Interviewer: The target is a LexA repressor DNA-binding domain-containing protein from a Bacillota bacterium, possibly just one domain of it: MITQIQVKILKTIKTYIEKKGYSPSLDELKKEIPLKSKEDLNGQMKSLEKLGCIKKQQSLARSIIITDQGKSLLKLLSN

The starting antibody Fv, numbered sequentially along each chain, is: VH: QVQLVQSGAEVRKPGASTKVSCKASGYTFTSHYMHWVRQAPGQGLEWMGIINPGDGDTTYAQKLQGRVTMTRDTSTSTVYMELSSLRSEDTAVYYCARQNRGRGVIPGAMDYWGQGTLVTVSS VL: QSVLTQPSSVSGTPGQRVTISCSGSSSITFDFLANWYQQLPGTAPKLLIYGNNKRPSGVPDRFSGSKSGTSASLAISGLQSEDEADYYCAAVDGSSSGLVFGGGTKLTVL

Backbone model:
Amino acid sequence: MITQIQVKILKTIKTYIEKKGYSPSLDELKKEIPLKSKEDLNGQMKSLEKLGCIKKQQSLARSIIITDQGKSLLKLLSN
Amino acid sequence: QVQLVQSGAEVRKPGASTKVSCKASGYTFTSHYMHWVRQAPGQGLEWMGIINPGDGDTTYAQKLQGRVTMTRDTSTSTVYMELSSLRSEDTAVYYCARQNRGRGVIPGAMDYWGQGTLVTVSS
Amino acid sequence: QSVLTQPSSVSGTPGQRVTISCSGSSSITFDFLANWYQQLPGTAPKLLIYGNNKRPSGVPDRFSGSKSGTSASLAISGLQSEDEADYYCAAVDGSSSGLVFGGGTKLTVL
């Protein structure tokens, strides 16, 4: 089950990539997402990866990719 | 007034293809996603897929992947749904339906529907 | 079986309140946010409720929606003969990344 905060994270990543042409850093995501810590953000990111909505490399900055499943899910939400 | 007007009823043989059109008016065509939903006689609603008319991006129901294609023509404000390799169980009324625009994170809802197009597949 | 489960039929008499349930499996997203559609005989579906409990303009306030746990409910108060129709819930299925409808509920006004 995906949560509202997880969808906000997905939308934020998508908007950033569309505007910039590359992945946001975790620090940049943290500024836009109402979570108390980067650990909380990392936990949500791991859940999104387990749901198949994103991929990332653990030790590589700016490595977030939204999967086709993540993009399809975002289409079915409010636009 | 928002209006979705679909093409007329069709009769097809098994193995053929059908292409149903849905012309939108009364709003900015590219600002709302469009769904296709079908309903076999006496049965419930079945979601077929969604198209972004702005860029043509699509997502299809898993059961129909490989047989369905959705396209649009922005110059005529028209979306199309094509279903190939028709079978008798594809006999249904086919609807286009506009996704509402909402703020926040909620499931998109189909706020305006076309009148429906009956496609009959018979030998 | 359907990812969204509805009773096949519900009945009531004029003036009564009836409810129609919609139960989601674990793959349904957004803490089970549902939309509801009414289909009168021979017509296209019409949006009644979106986001569990929001009513579009033009839908009478005797139609209401709610959720409890993994279920959503449509309630119709002050039941009228013209409410006789099929009712569908819909939600996003996170496992297929698609939209799903419930099987539909036929409401009969006695």
């Amino acid at each position: 089950m995906i949560t509202q905060i997880q969808v906000k994270i997905l939308k934020t990543i998508k908007t950033y990539i569309e505007k910039k042409g590359y992945s946001p850093s975790l620090d940049e995501l943290k500024k836009e997402i109402p979570l108390k810590s980067k650990e909380d953000l990392n936990g949500q990111m791991k859940s999104l990866e387990k749901l198949g909505c994103i991929k990332k490399q653990q030790s590589l900055a700016r490595s977030i990719i939204i999967t086709d499943q993540g993009k399809s899910l975002l289409k079915l939400l409010s636009n | 007034q928002v209006q979705l007007v679909q093409s007329g009823a069709e009769v097809r043989k098994p193995g053929a293809s059908t292409k149903v059109s849905c012309k939108a008016s009364g709003y900015t065509f590219t600002s709302h996603y469009m769904h296709w939903v079908r309903q076999a006689p006496g049965q419930g609603l079945e979601w077929m897929g969604i198209i972004n008319p702005g860029d043509g991006d699509t997502t299809y129901a898993q059961k129909l992947q490989g047989r369905v294609t959705m396209t649009r023509d922005t110059s005529t404000s028209t979306v199309y749904m094509e279903l190939s390799s028709l079978r008798s169980e594809d006999t249904a009324v086919y609807y286009c339906a506009r996704q509402n625009r909402g703020r926040g994170v909620i499931p998109g809802a189909m706020d305006y529907w076309g009148q429906g197009t009956l496609v009959t597949v018979s030998s | 079986q359907s990812v969204l489960t509805q009773p096949s039929s519900v009945s009531g008499t004029p003036g009564q309140r009836v409810t129609i349930s919609c139960s989601g499996s674990s793959s349904i997203t957004f803490d089970f946010l549902a939309n509801w559609y009414q289909q009168l005989p021979g017509t296209a579906p019409k949006l009644l409720i979106y986001g569990n409990n929001k009513r579009p303009s033009g839908v009478p306030d005797r139609f209401s929606g709610s959720k409890s746990g993994t279920s959503a409910s449509l309630a119709i108060s002050g039941l009228q003969s013209e409410d006789e129709a099929d009712y569908y819930c819909a939600a996003v299925d996170g496992s297929s990344s698609g939209l799903v409808f419930g099987g539909g509920t036929k409401l009969t006004v006695l």

Where does it sit?

Designer: Across both ends of the target chain, touching Ile2 and Val7 near the beginning and the helix and tail from Gln69 to Asn79. The heavy chain surrounds target Lys75, and both chains meet target Leu76. Every structure and outcome here comes from prediction, with nothing measured at the bench.

Interviewer: What happens with heavy Arg103Gln and light Ser97Asn?

Designer: The modelled interface deteriorates. Heavy Arg103, in CDR-H3, has no steady contact, while light Ser97, in CDR-L3, hydrogen-bonds to the backbone of target Gln69. Asparagine may suit that bond less well, but the mutant cannot be placed reliably and either mutation could be responsible.

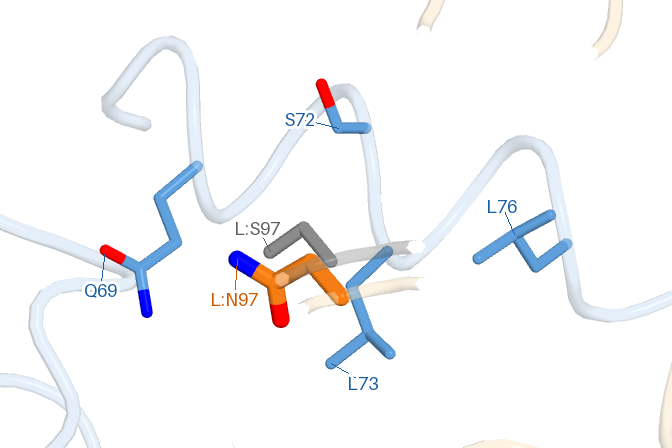
Light Ser97Asn near target Gln69, Ser72, Leu73 and Leu76, with the old side chain gray, the new orange and the target blue. Each close-up shows one of several predicted models, with close polar atoms joined by dashes; the text counts only contacts that most of the models share.

Interviewer: And heavy Thr59Gln with light Ile28Val?

Designer: The model's interface deteriorates, leaving the pose uncertain. Heavy Thr59, in CDR-H2, hydrogen-bonds to target Ser72 and Lys75, whereas light Ile28, in CDR-L1, only grazes target Met1. Glutamine may overreach threonine's partners, though this pair cannot establish that.

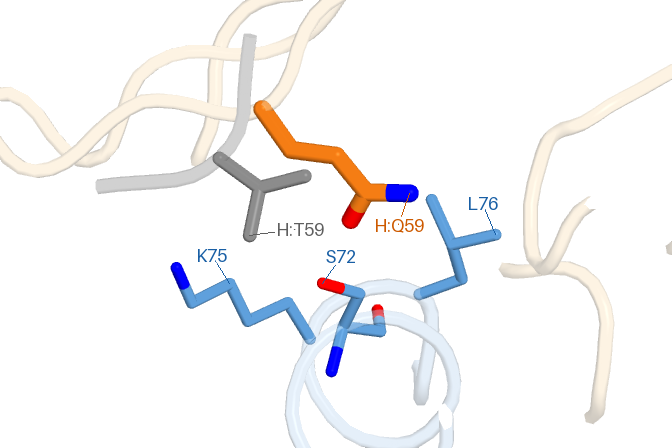
Heavy Thr59Gln beside target Ser72, Lys75 and Leu76.

Interviewer: What about heavy His35Leu with light Gly98Leu?

Designer: This pair makes the modelled interface deteriorate. Both original residues, in CDR-H1 and CDR-L3 respectively, brush target Leu76. Two added leucines might crowd it, but there is no dependable pose to check.

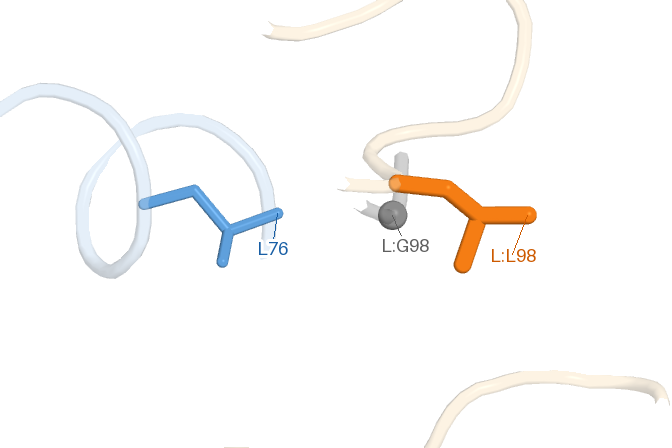
Light Gly98Leu beside target Leu76.

Interviewer: Heavy Asp57Ala alone?

Designer: The predicted interface deteriorates. This CDR-H2 aspartate packs against target Lys75 and forms a salt bridge with it. Alanine has neither the charge nor the reach, which probably explains why the mutant finds no settled position.

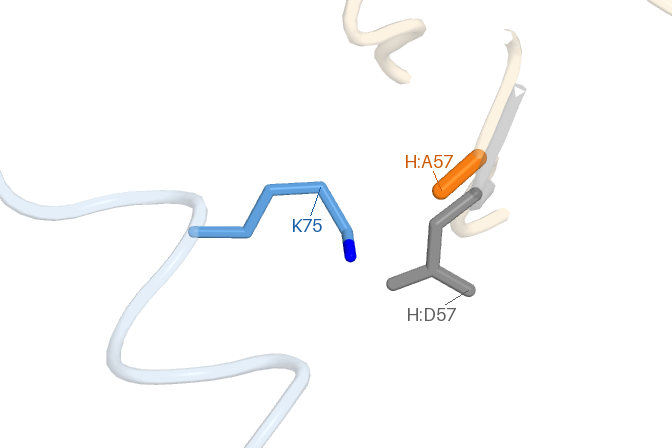
Heavy Asp57Ala beside target Lys75.

Interviewer: How does heavy Gly108Ile fare?

Designer: The modelled interface deteriorates. This CDR-H3 glycine makes a backbone-to-backbone hydrogen bond with target Leu76. The mutant's placement is unclear, but such a close approach plausibly leaves little room for a side chain.

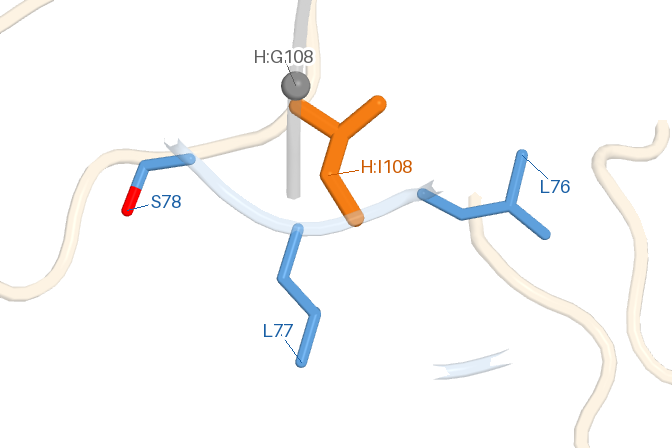
Heavy Gly108Ile, laid onto the parent's pose, near target Leu76, Leu77 and Ser78.

Interviewer: And light Gly94Ser?

Designer: The modelled interface improves, and this mutant becomes the parent. In CDR-L3, glycine's backbone hydrogen bond to target Gln69 gives way to serine's faint contacts with target Met1, Ile2, Gln69 and Leu73. Those hardly explain the gain, though serine may steady the loop.

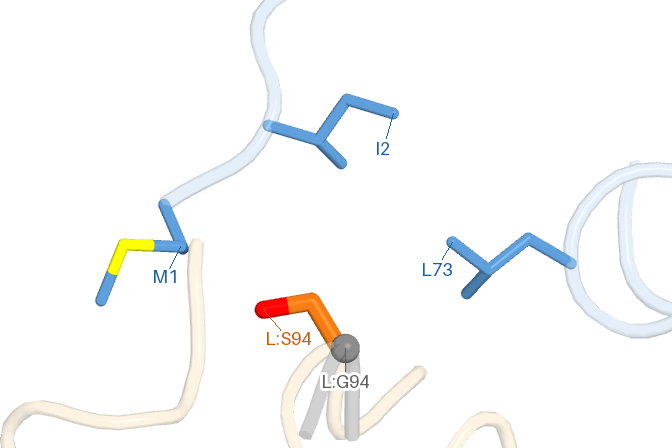
Light Gly94Ser near target Met1, Ile2 and Leu73.

Interviewer: What follows from heavy Ile50Leu with light Thr29Ile?

Designer: A deterioration in the modelled interface, with no trustworthy pose. In the parent, heavy Ile50 in CDR-H2 rests against target Lys75 and Leu76, and light Thr29 in CDR-L1 against target Ile2. Both replacements are hydrophobic, so shape may be the difficulty, at either position.

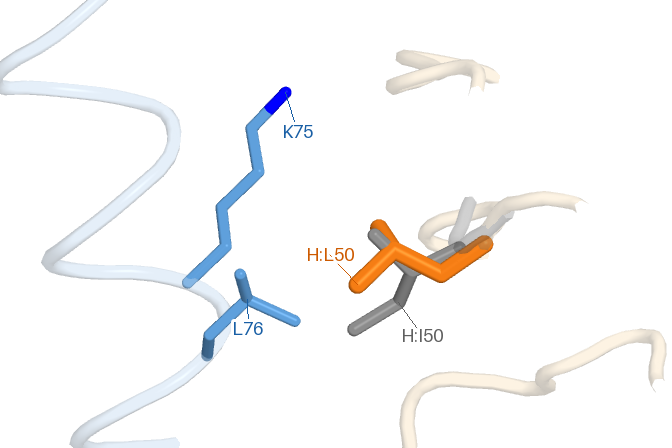
Heavy Ile50Leu beside target Lys75 and Leu76.

Interviewer: What does light Ser97Ile do?

Designer: It improves the modelled interface and is carried forward. In the current parent, this serine lies against target Leu73, and isoleucine extends the packing to target Gln69 and Ser72. A nonpolar side chain seems to suit this face of the helix.

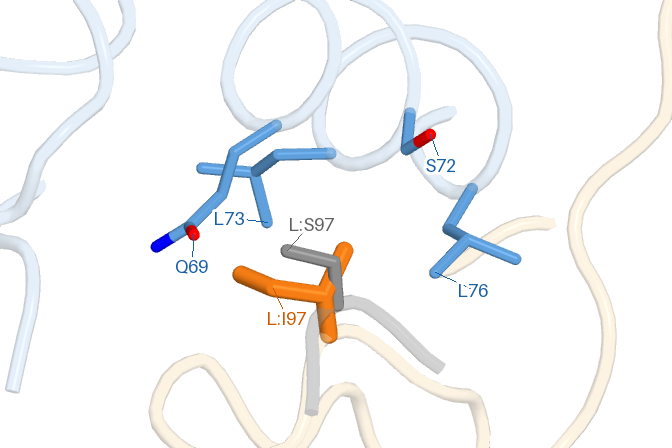
Light Ser97Ile near target Gln69, Ser72, Leu73 and Leu76.

Interviewer: Heavy Arg101Tyr together with light Phe30Tyr?

Designer: The modelled interface deteriorates sharply. In this parent, heavy Arg101 in CDR-H3 has no consistent partner, and light Phe30 in CDR-L1 only skims target Ile2 and Gln4. With no reliable mutant pose, those sparse contacts leave the large loss unexplained.

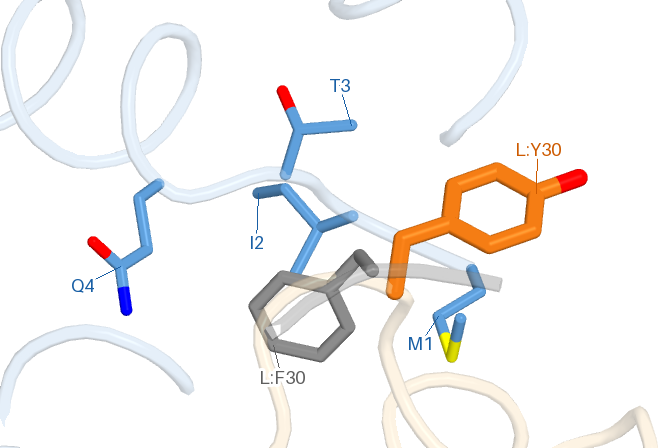
Light Phe30Tyr, laid onto the parent's pose, near target Met1, Ile2, Thr3 and Gln4.

Interviewer: And heavy His35Asp?

Designer: The deterioration in the modelled interface is large, and the pose becomes uncertain. Histidine only brushes target Leu76, but aspartate would put a negative charge beside that hydrophobic residue. Since the mutant with leucine here also loses ground, histidine may help shape the antibody's own pocket.

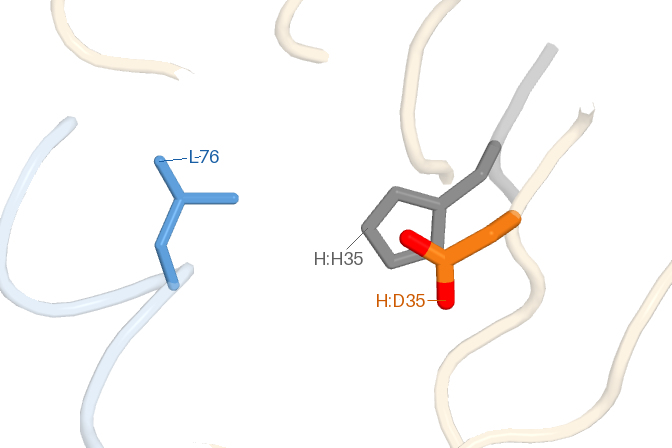
Heavy His35Asp beside target Leu76.

Interviewer: How about light Phe30Leu with light Ile97Ala?

Designer: The modelled interface improves, so both enter the parent. Where phenylalanine makes glancing contact, light Leu30 packs against target Gln4 and Leu77 and bonds backbone to backbone with target Ile2. Light Ala97 keeps only target Leu73, while light Ser94 gains a backbone hydrogen bond to target Gln69. Smaller side chains may let the light chain settle closer, though the credit cannot be divided.

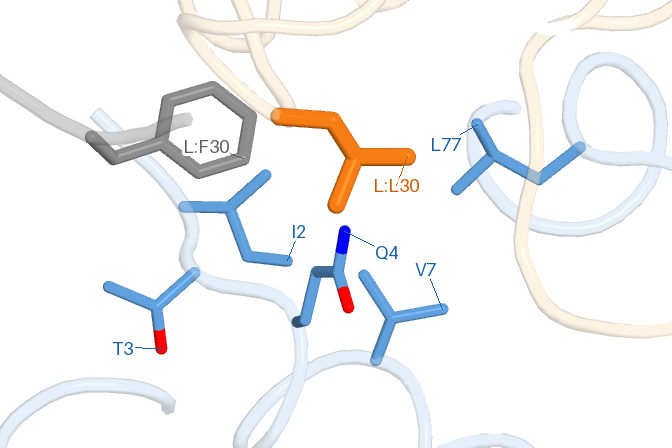
Light Phe30Leu, with the old binder laid onto the new pose, near target Ile2, Gln4, Val7 and Leu77.

Interviewer: Heavy Gly108Glu with light Gly98Gln?

Designer: Here the modelled interface deteriorates. Heavy Glu108 loses glycine's backbone bond to target Leu76, merely grazing it and target Leu77, while light position 98 remains marginal. Heavy Val105 also leaves target Val7, heavy Ile106 loses its bond to target Ser78, and light Leu30 leaves target Gln4. As with isoleucine, bulk at heavy 108 may displace CDR-H3, although this mutant does not isolate it.

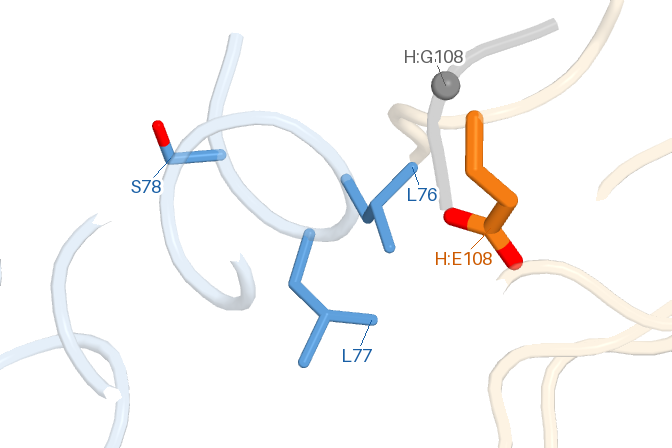
Heavy Gly108Glu near target Leu76, Leu77 and Ser78.

Interviewer: What about heavy Ile106Leu with light Gly98Ala?

Designer: Together they improve the modelled interface and are kept. In CDR-H3, heavy residue 106 shifts its backbone hydrogen bond from target Ser78 to Leu77. Light Ala98 still only brushes target Leu76, and light Thr29 gains packing against target Leu77. That suggests a better fit around this leucine, without showing which mutation produces it.

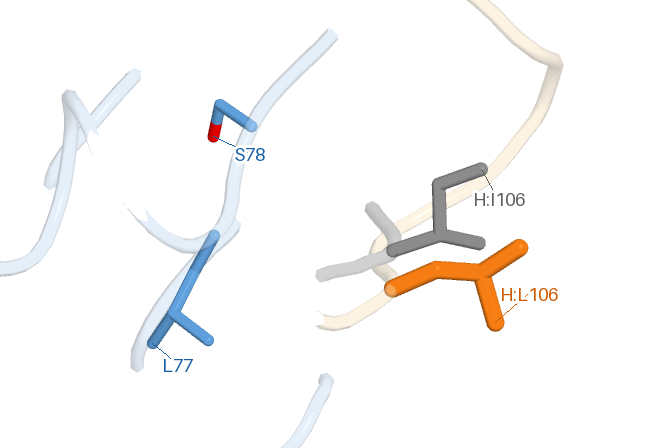
Heavy Ile106Leu beside target Leu77 and Ser78.

Interviewer: And heavy Gln99Ser with heavy Val105Ile?

Designer: The modelled interface deteriorates severely. Both lie in CDR-H3. Glutamine hydrogen-bonds to the backbone of target Lys75, whereas the shorter serine only grazes target Asn79. Valine bonds through its backbone to target Gln4 and packs against target Gln4, Val7 and Leu77, but isoleucine keeps just Val7. Light Thr29 and Leu30 lose packing too, so the pair appears to loosen both chains.

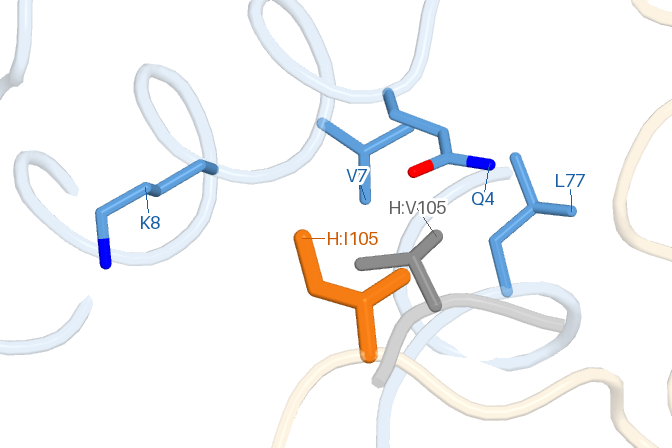
Heavy Val105Ile near target Gln4, Val7, Lys8 and Leu77.

Interviewer: Light Thr29Pro with light Phe32Ile?

Designer: With these CDR-L1 mutations, the modelled interface deteriorates. Proline trades target Ile2 and Leu77 for Met1, and isoleucine takes up those two, where phenylalanine has no steady contact. However, light Leu30 loses its backbone bond to target Ile2, heavy Val105 leaves target Leu77, and heavy Leu106's bond moves to target Ser78. The new packing apparently fails to compensate.

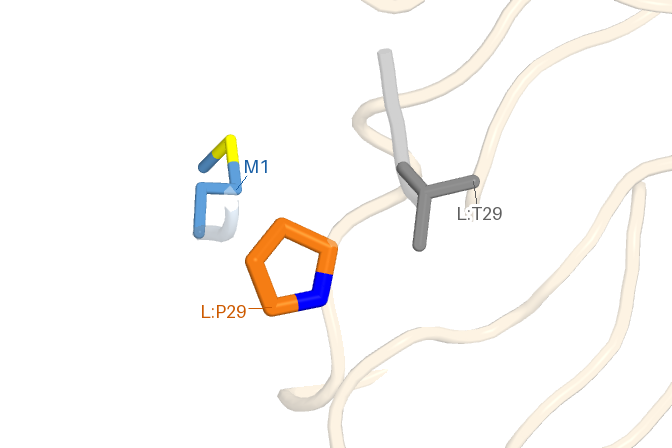
Light Thr29Pro beside target Met1, with the old binder laid onto the new pose.

Interviewer: And heavy Gln99Lys with light Thr29Pro?

Designer: The modelled interface deteriorates. Lysine keeps the bond to target Lys75's backbone, adds one to target Ser78's and packs against target Leu76. But proline again moves to target Met1, and light Leu30 loses its bond to target Ile2 and its packing on target Thr3 and Gln4. Proline's rigid ring may distort the loop in both mutants, though it never appears alone.

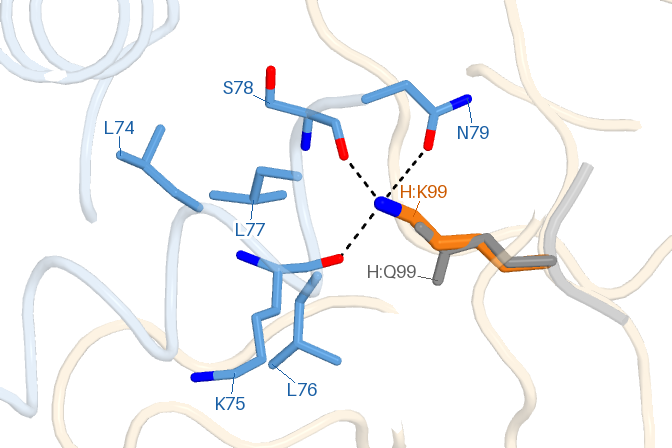
Heavy Gln99Lys near target Lys75, Leu76, Leu77 and Ser78.

Interviewer: Which design comes out best overall?

Designer: The one carrying heavy Ile106Leu and light Phe30Leu, Gly94Ser, Ser97Ala and Gly98Ala. Its modelled interface improves greatly on the start, although the prediction is only moderately confident: VH: QVQLVQSGAEVRKPGASTKVSCKASGYTFTSHYMHWVRQAPGQGLEWMGIINPGDGDTTYAQKLQGRVTMTRDTSTSTVYMELSSLRSEDTAVYYCARQNRGRGVLPGAMDYWGQGTLVTVSS VL: QSVLTQPSSVSGTPGQRVTISCSGSSSITLDFLANWYQQLPGTAPKLLIYGNNKRPSGVPDRFSGSKSGTSASLAISGLQSEDEADYYCAAVDSSSAALVFGGGTKLTVL

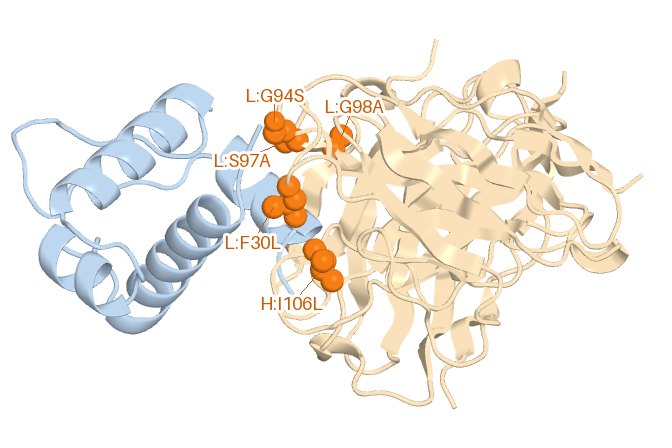
The final complex, with the target pale blue, the binder pale orange and side chains that differ from the start as orange spheres.

Interviewer: So what does this target want from a binder?

Designer: The predictions favor an acidic partner for target Lys75, supplied by heavy Asp57, with heavy Tyr33 and Ile50 packing alongside and heavy Thr59 and Gln99 providing hydrogen bonds. Target Leu76 suits hydrophobic neighbors, here heavy Trp47 and Ile50 and light Val92, with glycine at heavy 108 letting the backbones meet.

Around target Ile2, Gln4, Val7 and Leu77, they favor modest side chains, namely heavy Val105 and light Thr29 and Leu30, supported by backbone bonds from light Leu30 and heavy Leu106. Target Gln69 and Leu73 suit serine at light 94 and a nonpolar residue at light 97.

They disfavor removing heavy Asp57's charge, putting aspartate at heavy 35 or adding bulk at heavy 108. On evidence from paired mutations only, they also argue against large residues at light 98 and proline at light 29.